# Antibody mutations against a pyridoxamine 5'-phosphate oxidase-related protein

The target is a pyridoxamine 5'-phosphate oxidase-related FMN-binding protein from Aquificota.

Target sequence: MLNKNLMKLLNDLTPAVFATVDGDKPYLAFVSWLIAKDQNTLRVALSKNSKSVENVKNNPNVAISVFGPEIAATIYGKAEIIKNSIEDIPFGVSVLEVKVENVVDNLFPGATVKGTIPFEHTGNVQKALELDDKVLKALRS

Starting antibody Fv, with VH and VL each numbered sequentially: VH: EVQLVESGGGLVQPGGSLRLSCAASGFTISDYKIHWVRQAPGKGLEWVGLINLQNGRIIYDPKFQDRATISADNSKNTAYLQMNSLRAEDTAVYYCARDPVIGIDYWGQGTLVTVSS VL: DIQMTQSPSSLSASVGDRVTITCRASRDIGKFLNWYQQKPGKAPKVLIYYADSLHEGVPSRFSGSGSGTDYTLTISSLQPEDFATYYCLQDYRYPFTFGQGTKVEIK

This is the structural model for those sequences.
Amino acid sequence: MLNKNLMKLLNDLTPAVFATVDGDKPYLAFVSWLIAKDQNTLRVALSKNSKSVENVKNNPNVAISVFGPEIAATIYGKAEIIKNSIEDIPFGVSVLEVKVENVVDNLFPGATVKGTIPFEHTGNVQKALELDDKVLKALRS
Amino acid sequence: EVQLVESGGGLVQPGGSLRLSCAASGFTISDYKIHWVRQAPGKGLEWVGLINLQNGRIIYDPKFQDRATISADNSKNTAYLQMNSLRAEDTAVYYCARDPVIGIDYWGQGTLVTVSS
Amino acid sequence: DIQMTQSPSSLSASVGDRVTITCRASRDIGKFLNWYQQKPGKAPKVLIYYADSLHEGVPSRFSGSGSGTDYTLTISSLQPEDFATYYCLQDYRYPFTFGQGTKVEIK
Repeated sequence: MLNKNLMKLLNDLTPAVFATVDGDKPYLAFVSWLIAKDQNTLRVALSKNSKSVENVKNNPNVAISVFGPEIAATIYGKAEIIKNSIEDIPFGVSVLEVKVENVVDNLFPGATVKGTIPFEHTGNVQKALELDDKVLKALRS
Repeated sequence: EVQLVESGGGLVQPGGSLRLSCAASGFTISDYKIHWVRQAPGKGLEWVGLINLQNGRIIYDPKFQDRATISADNSKNTAYLQMNSLRAEDTAVYYCARDPVIGIDYWGQGTLVTVSS
Repeated sequence: DIQMTQSPSSLSASVGDRVTITCRASRDIGKFLNWYQQKPGKAPKVLIYYADSLHEGVPSRFSGSGSGTDYTLTISSLQPEDFATYYCLQDYRYPFTFGQGTKVEIK
């Protein structure tokens, strides 16, 4: 169950590391389209043709490593594809819903995390922000 | 000792412009969100917008989006609010405020903008 | 936009009184509700975040509660320094919106 600080952080799009299982091997991917729907439910969006989406079809076990100001956490759960492709996004983006099973605090004494994973758009920023808004709408629906 | 100091207020004619500054000390603004909030004399608080300096996102209340610009200069540890096409109803104390994600925790003392014809 | 309606708009109370202020949102805001105190001529100060979490350094006589659309700030025993105006703020969805404020005056 997500605590109050994770709820506040994950109320908006948050960059994270999304872990899936490829046979007996871990597979990690950077994602930027992650929110919490509620204290027990995350939603993540990524390319429908990604290795991460393929892995979830074969094994629903996932983990999400997330960082924020004074926050370092790993969220374990089971993922399900709830939308194969978001309407209005031509290159195909899937929505996954993750049922939270366990939350591990990774912050250790003597150090802190200053913020989210550093992240900025470098191409056509206006189009990227418009895409973020479309995806966020789909994650919240 | 966390401080935010607003400046750049004053008397402006209708249709004019102002650029407000929010100088921060005791913390690095690039790790935070910075909000702008205003308060007309004798009235309540009104949210203008924010800049998230961790990811560069800028969000406005739609009422201000056509005439407000929020920005920051990390090398000066300072955030800015530019207001254009000012009207009498824009008369207010303008605050900046720091947000470490869980909500606004520190406010500046504000700078008064008076728009008078 | 999410409208926040505070009640009452003002109240008079004596030191030692229990004071309750309510804030109602026009839609479910999922506990994304903060409370601020503002004294005349001063900037606001945070009291409560996420509906019921006391900010560090805030006296324990302040408490918050609520969920969905209805939220309450309670001062269990009013002190002289608590005479101020109180605002709720929803930070669930943009634009963020304040309630209109509740002025607490000495009786």

All structures and outcomes here are computed rather than measured, and come from evaluating the interface of predicted complexes.

## The CDR3 loops and their neighbours

With the starting design as the reference, what follows from VH Pro100 to Lys, VL Tyr92 to Leu and VL Arg93 to Tyr?

Prediction: The variant is expected to be a much weaker binder. In the reference, VH Pro100 grazes target Pro69, the VL Tyr92 backbone hydrogen-bonds to target Asn11, and VL Arg93 bonds to Asn11 while lying against target Arg140. The variant has no reliable bound arrangement, so its contacts are unknown.

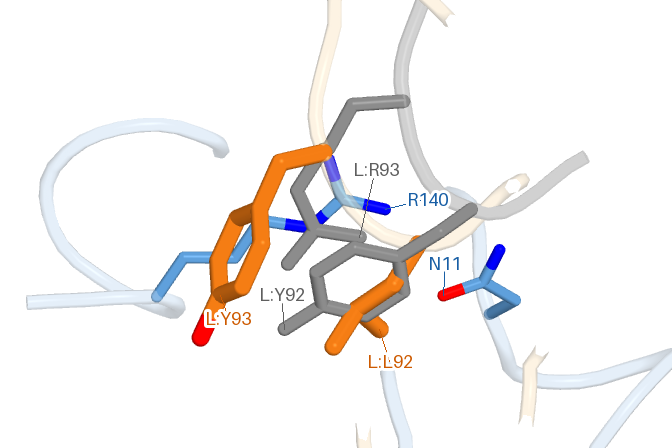
VL Tyr92 to Leu and Arg93 to Tyr are shown near target Asn11 and Arg140, with old side chains gray, new ones orange and target residues blue. Each close-up shows one of several predicted models, with close polar atoms joined by dashes; the text follows the consensus of the predictions, so the two can differ.

What if VH Pro100 to Lys comes with VL Ser53 to Glu and VL Arg93 to Lys?

Prediction: The modelled interaction gets far weaker. VL Ser53 rests against target Lys4, where glutamate could offer an opposite charge, and lysine preserves the charge at VL 93. Despite that plausible chemistry, no dependable complex emerges.

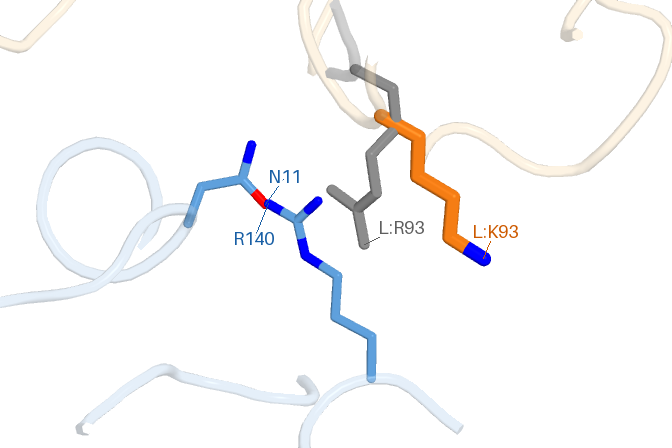
VL Arg93 to Lys is shown beside target Asn11 and Arg140.

How does the design respond to VL Phe32 to Tyr and VL Asp91 to Thr?

Prediction: It is predicted to bind much more weakly. VL Phe32, in CDR-L1, lies against target Met7, Lys8 and Asn11, while VL Asp91 forms a salt bridge with Lys8. Neutral threonine cannot keep that charge pair, a possible cause, although the variant cannot be placed with confidence.

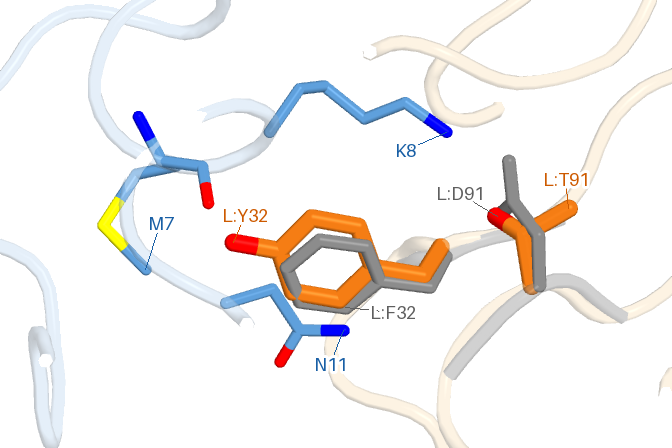
VL Phe32 to Tyr and Asp91 to Thr are overlaid on the reference pose near target Met7, Lys8 and Asn11.

What comes of VH Val101 to Met, VH Ile102 to Thr and VL Phe32 to Leu?

Prediction: This is a poorer predicted binder. In CDR-H3, Val101 fits against target Lys8, Leu9 and Pro69, whereas methionine only brushes Lys8, Leu9 and Thr116. VH Thr102 contacts target Lys8 and Leu9 but lacks isoleucine's backbone hydrogen bond to Lys8, and VL Leu32 loses target Met7. Together these suggest a looser fit along the target helix.

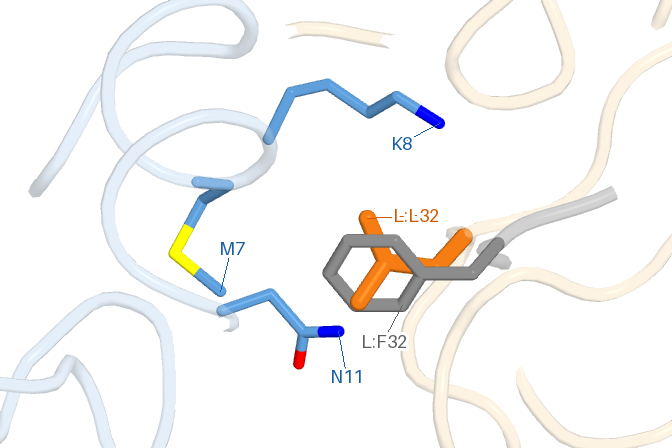
VL Phe32 to Leu is shown against target Met7, Lys8 and Asn11.

## CDR-H2 and the VL loops

What is the effect of VH Arg57 to Gly with VL Arg93 to Met?

Prediction: The variant is predicted to bind far worse. Glycine has no side chain to continue the VH Arg57 salt bridge to target Asp133, and methionine lacks arginine's hydrogen-bond donors for target Asn11. Either could matter, but there is no trustworthy structure to check.

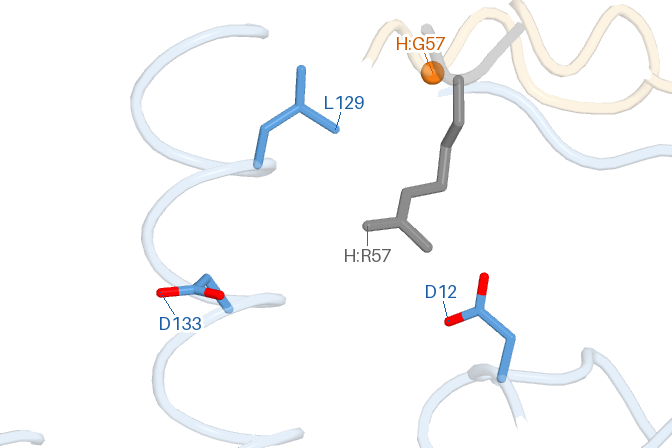
VH Arg57 to Gly is shown with target Asp12, Leu129 and Asp133.

How does VL Phe32 to Tyr fare alongside VL Arg93 to Asn?

Prediction: A much weaker binder is expected. Tyrosine adds a hydroxyl to the ring beside target Met7, Lys8 and Asn11, and asparagine shortens the side chain that reaches target Asn11 and Arg140. The binding geometry becomes uncertain, leaving the cause open.

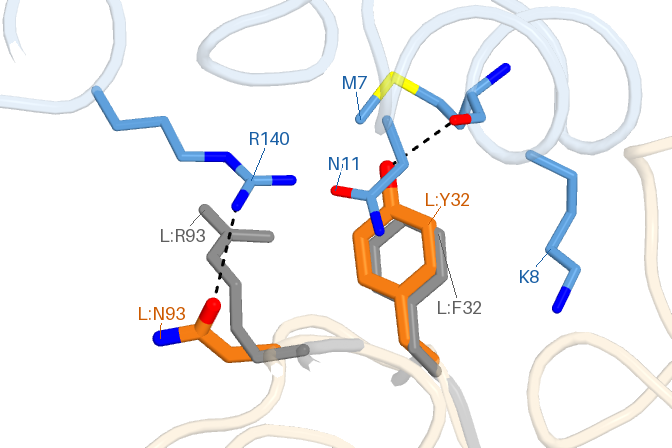
VL Phe32 to Tyr and Arg93 to Asn appear with target Met7, Lys8, Asn11 and Arg140.

What happens with VH Asn55 to Arg and VL Tyr50 to Leu?

Prediction: The modelled interaction becomes much weaker. VH Asn55 only skims target Phe119, while VL Tyr50, in CDR-L2, covers target Lys4, Met7 and Lys8. A bulky new charge or reduced helix coverage might be responsible, but the variant settles into no convincing pose.

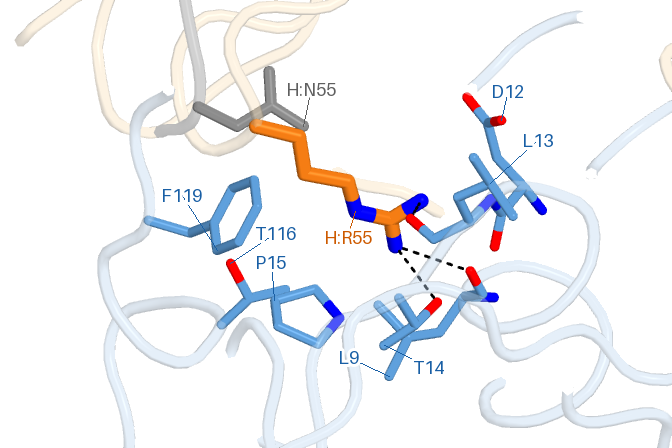
VH Asn55 to Arg is shown among target residues including Leu13, Pro15 and Phe119.

And VH Asn55 to Tyr with VL Arg93 to Glu?

Prediction: This is a far poorer predicted binder. VH Tyr55 gains packing against target Leu13, Pro15 and Phe119 and a hydrogen bond to the target Ser32 backbone. The VL Tyr92 backbone also bonds to target Arg140, and VL Tyr94 leans on target Asp12. However, VL Glu93 loses the bond to target Asn11 and hardly reaches Arg140, despite its complementary charge. That loss may outweigh the gains.

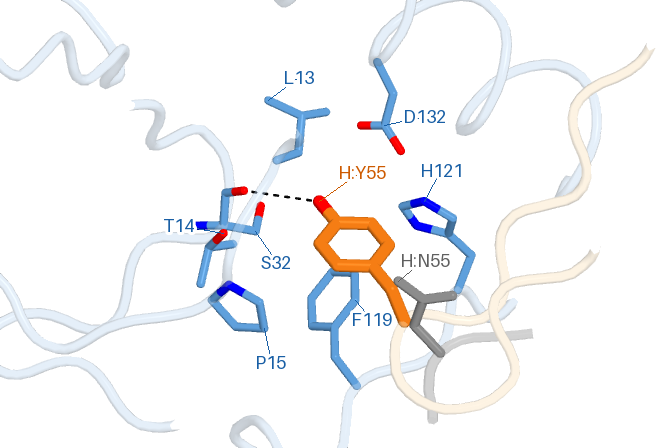
VH Asn55 to Tyr is shown among target residues including Leu13, Pro15, Ser32 and Phe119.

## Around target Lys8, Asn11 and Asp12

What do VH Ile102 to Tyr and VL Tyr92 to Phe do together?

Prediction: The variant is predicted to bind more tightly, and becomes the reference with both mutations. VH Tyr102 lies against target Asn5 and Lys8, replacing the backbone hydrogen bond to Lys8, and VH Val101 gives up its own Lys8 contact. VL Phe92 keeps the backbone bond to target Asn11, which needs no hydroxyl. The broad ring at VH 102 may cover the helix better, though neither mutation is tested alone.

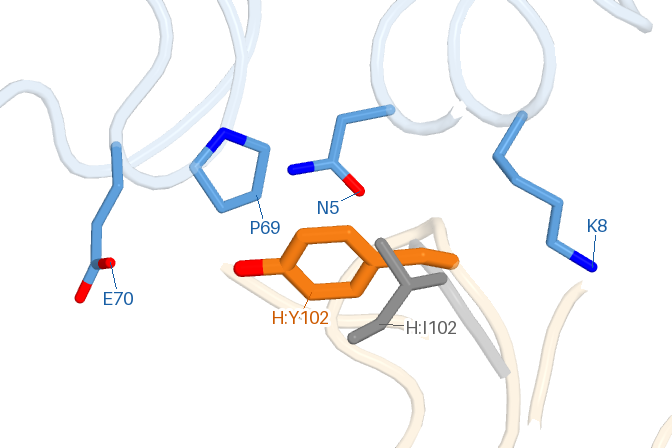
VH Ile102 to Tyr is shown with target Asn5, Lys8, Pro69 and Glu70.

How do VH Val101 to Pro and VL Tyr94 to Arg compare with this reference?

Prediction: The variant is expected to be a weaker binder. VL Arg94 turns a faint contact with target Asp12 into a salt bridge, but also brings positive charge near target Arg140. VH Pro101 keeps target Pro69 and loses Leu9, so reduced hydrophobic packing is a plausible cost.

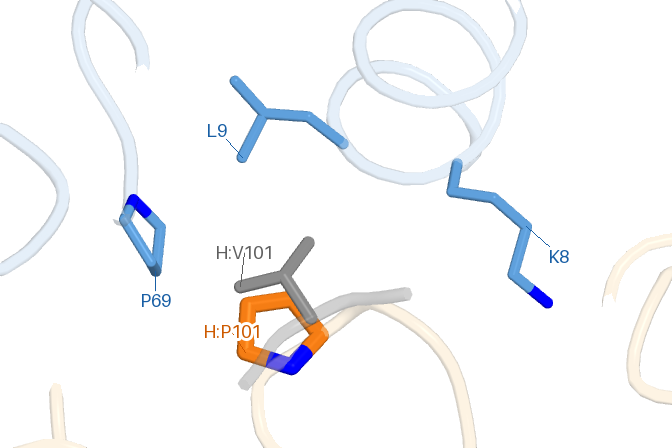
VH Val101 to Pro is shown beside target Lys8, Leu9 and Pro69.

What results from VH Thr28 to Tyr and VL Arg93 to Gln?

Prediction: The design is predicted to bind worse. VH Thr28, in CDR-H1, has no lasting target contact, and tyrosine only just reaches target Lys114. VL Gln93 loses both the hydrogen bond to target Asn11 and the packing against Arg140. Arginine's contacts seem worth more than relief from a nearby like charge.

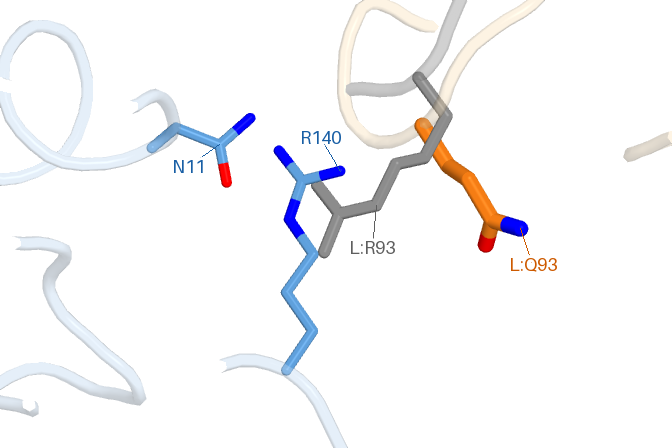
VL Arg93 to Gln is shown near target Asn11 and Arg140.

What if VL Tyr94 to Arg is paired with VL Tyr49 to Trp?

Prediction: The modelled interaction gets stronger, and both mutations join the reference. At framework position VL 49, tyrosine contacts target Lys4, while the larger tryptophan spans Lys4 and Lys8, whose long carbon chains suit an aromatic face. VL Arg94 replaces a light touch on target Asp12 and sits near target Arg140, without a salt bridge here. The contacts point toward tryptophan, but do not isolate its contribution.

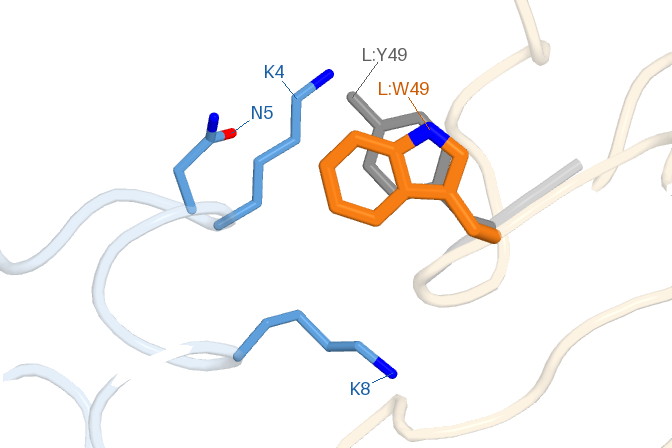
VL Tyr49 to Trp is shown with target Lys4, Asn5 and Lys8.

## The Lys4–Leu9 helix and the Pro69 patch

Where do VH Tyr102 to Asp and VL Trp49 to Tyr lead?

Prediction: The variant is predicted to bind far more weakly. In the current reference, VH Tyr102 nestles against target Asn5, Lys8, Pro69 and Ile71, bonds through its backbone to Lys8, and hydrogen-bonds to the Pro69 backbone. Aspartate merely grazes Asn5 and Lys8, and VL Tyr49 keeps target Lys4 but loses Lys8. A short, charged side chain probably suits this partly hydrophobic patch poorly.

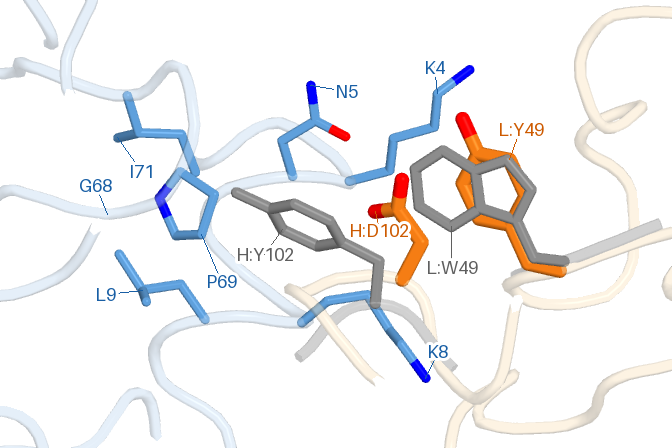
VH Tyr102 to Asp and VL Trp49 to Tyr appear with target residues including Lys4, Asn5, Lys8, Pro69 and Ile71.

What about VH Arg57 to Pro together with VH Val101 to Pro?

Prediction: The result is a much poorer predicted binder. VH Pro57 loses the salt bridge to target Asp133 and makes no stable contact instead, while VH Pro101 touches target Pro69 in place of Leu9. Removing a charge pair along with helix packing may explain the size of the drop.

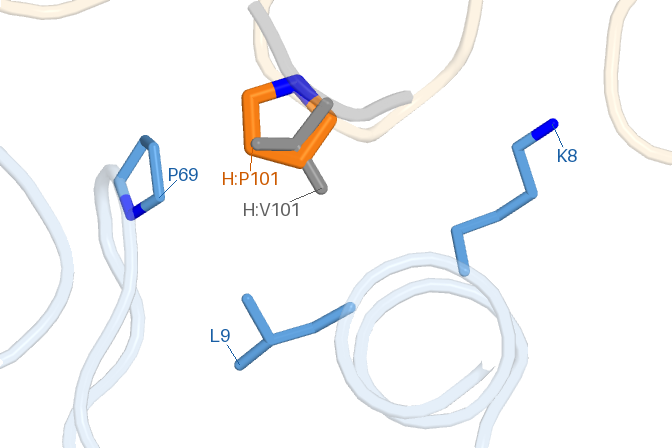
VH Val101 to Pro is shown with target Lys8, Leu9 and Pro69.

How does the interface take VL Phe32 to Trp and VL Tyr50 to Asp?

Prediction: The variant is predicted to bind much worse. VL Trp32 keeps phenylalanine's partners, and VL Asp50 forms salt bridges with target Lys4 and Lys8. VH Gln54 gains contacts with target Thr116 and Phe119, as does VH Arg57 with target Leu13. Yet VL 50 loses target Met7, VL Trp49 leaves both lysines, and VL Ser53 leaves Lys4. Charge pairing apparently fails to repay the lost packing.

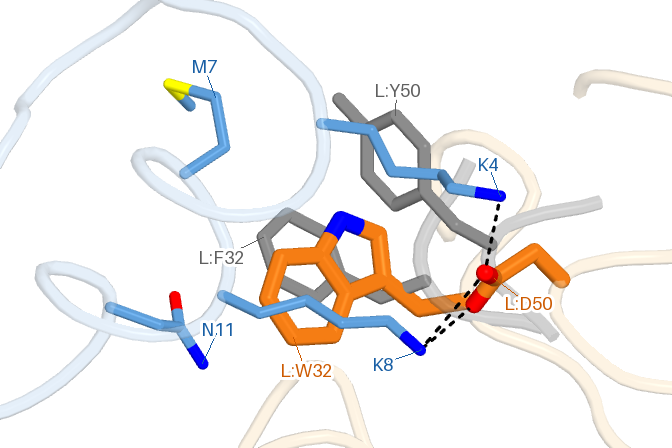
VL Phe32 to Trp and Tyr50 to Asp are shown along target Lys4, Met7, Lys8 and Asn11.

What follows from VH Val101 to Leu, VH Tyr102 to Phe and VL Phe32 to Ser?

Prediction: The modelled interaction gets weaker. VH Leu101 exchanges target Leu9 for Pro69. VH Phe102 retains the ring packing and the backbone bond to target Lys8 but, lacking a hydroxyl, loses the bond to the Pro69 backbone. Small VL Ser32 gives up target Met7 and Asn11 and scarcely meets Lys8. Any of these losses could contribute.

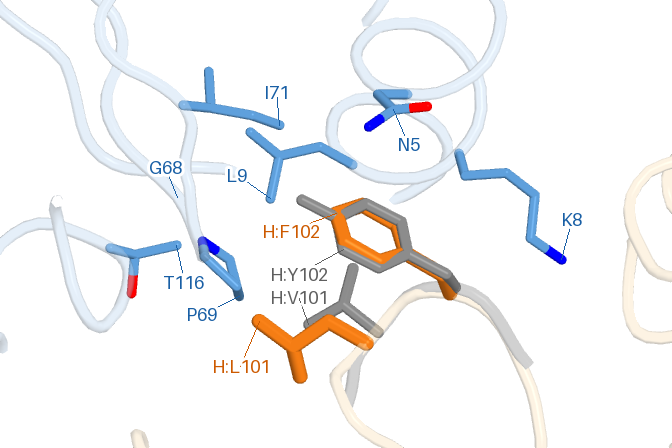
VH Tyr102 to Phe and Val101 to Leu appear with target residues including Asn5, Lys8, Leu9, Pro69 and Ile71.

What is the effect of VH Pro100 to Asn, VH Gly103 to Leu and VL Tyr50 to Met?

Prediction: The variant is expected to be a stronger binder, and becomes the reference. VH 100 and 103 remain in only light contact with target Pro69 and Lys8, respectively. VL Met50 keeps target Lys4 and Lys8 but loses Met7, and VL Asp52 gains a salt bridge to Lys4. Meanwhile, VL Trp49 and Ser53 stop packing against target Lys4, as does VH Tyr102 against Lys8. Flexible methionine may let the new charge pair form, but these mixed changes do not fully explain the gain.

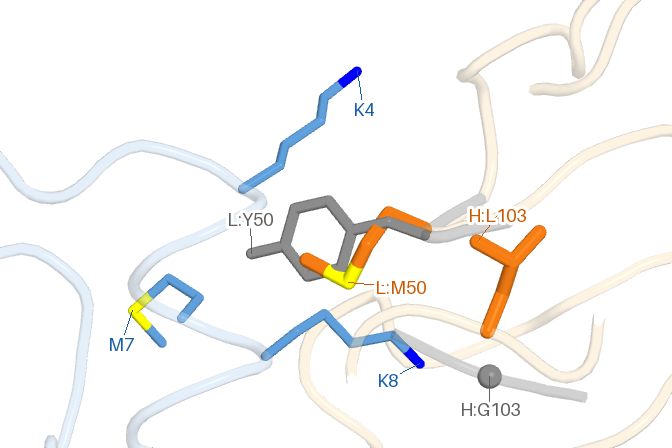
VL Tyr50 to Met and VH Gly103 to Leu are shown near target Lys4, Met7 and Lys8.

## The whole interface

This last reference is the best design overall and is predicted to bind far better than the start. It carries VH Asn100, Tyr102 and Leu103, with VL Trp49, Met50, Phe92 and Arg94.

Final sequence: VH: EVQLVESGGGLVQPGGSLRLSCAASGFTISDYKIHWVRQAPGKGLEWVGLINLQNGRIIYDPKFQDRATISADNSKNTAYLQMNSLRAEDTAVYYCARDNVYLIDYWGQGTLVTVSS VL: DIQMTQSPSSLSASVGDRVTITCRASRDIGKFLNWYQQKPGKAPKVLIWMADSLHEGVPSRFSGSGSGTDYTLTISSLQPEDFATYYCLQDFRRPFTFGQGTKVEIK

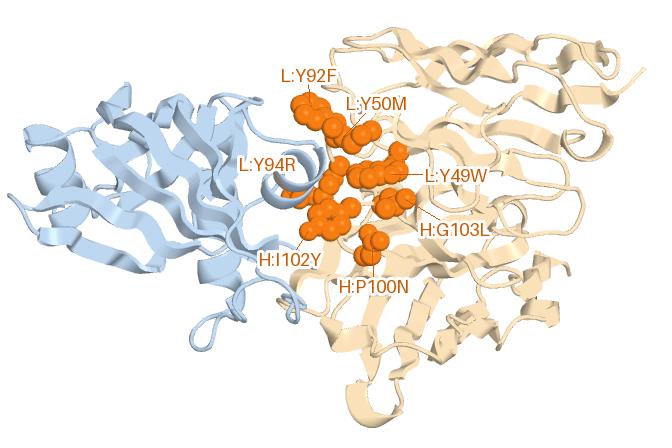
The final complex is shown with the target pale blue, the binder pale orange and side chains that differ from the start as orange spheres.

The predictions favor aromatic and hydrophobic side chains around the target's Lys4–Leu9 helix, although every variant combines mutations, so single-position preferences are inferred. Tyrosine at VH 102 supplies a ring for target Asn5, Pro69 and Ile71 and a hydroxyl for the Pro69 backbone. Compact valine at VH 101 meets target Leu9. VL Phe32, Trp49 and Met50 surround target Lys8, with Phe32 also covering Met7 and Asn11.

Polar partners complete the modelled interface. Acidic VL Asp91 and Asp52 pair with target Lys8 and Lys4, respectively, VH Arg57 with target Asp132 and Asp133, and VL Arg94 with target Asp12. VH Gln54 hydrogen-bonds to target Thr116, while VL Arg93 and the VL 92 backbone hold target Asn11.

The predictions argue against replacing VL Arg93, even though it sits near target Arg140, and against replacing VL Phe32, VH Arg57 or VH Val101, since every variant that does so fares worse. They also disfavor combinations that put lysine at VH 100, remove the acid at VL 91, or trade packing at VH 102 or VL 50 for aspartate. On this target, new salt bridges appear most useful when much of the surrounding packing survives.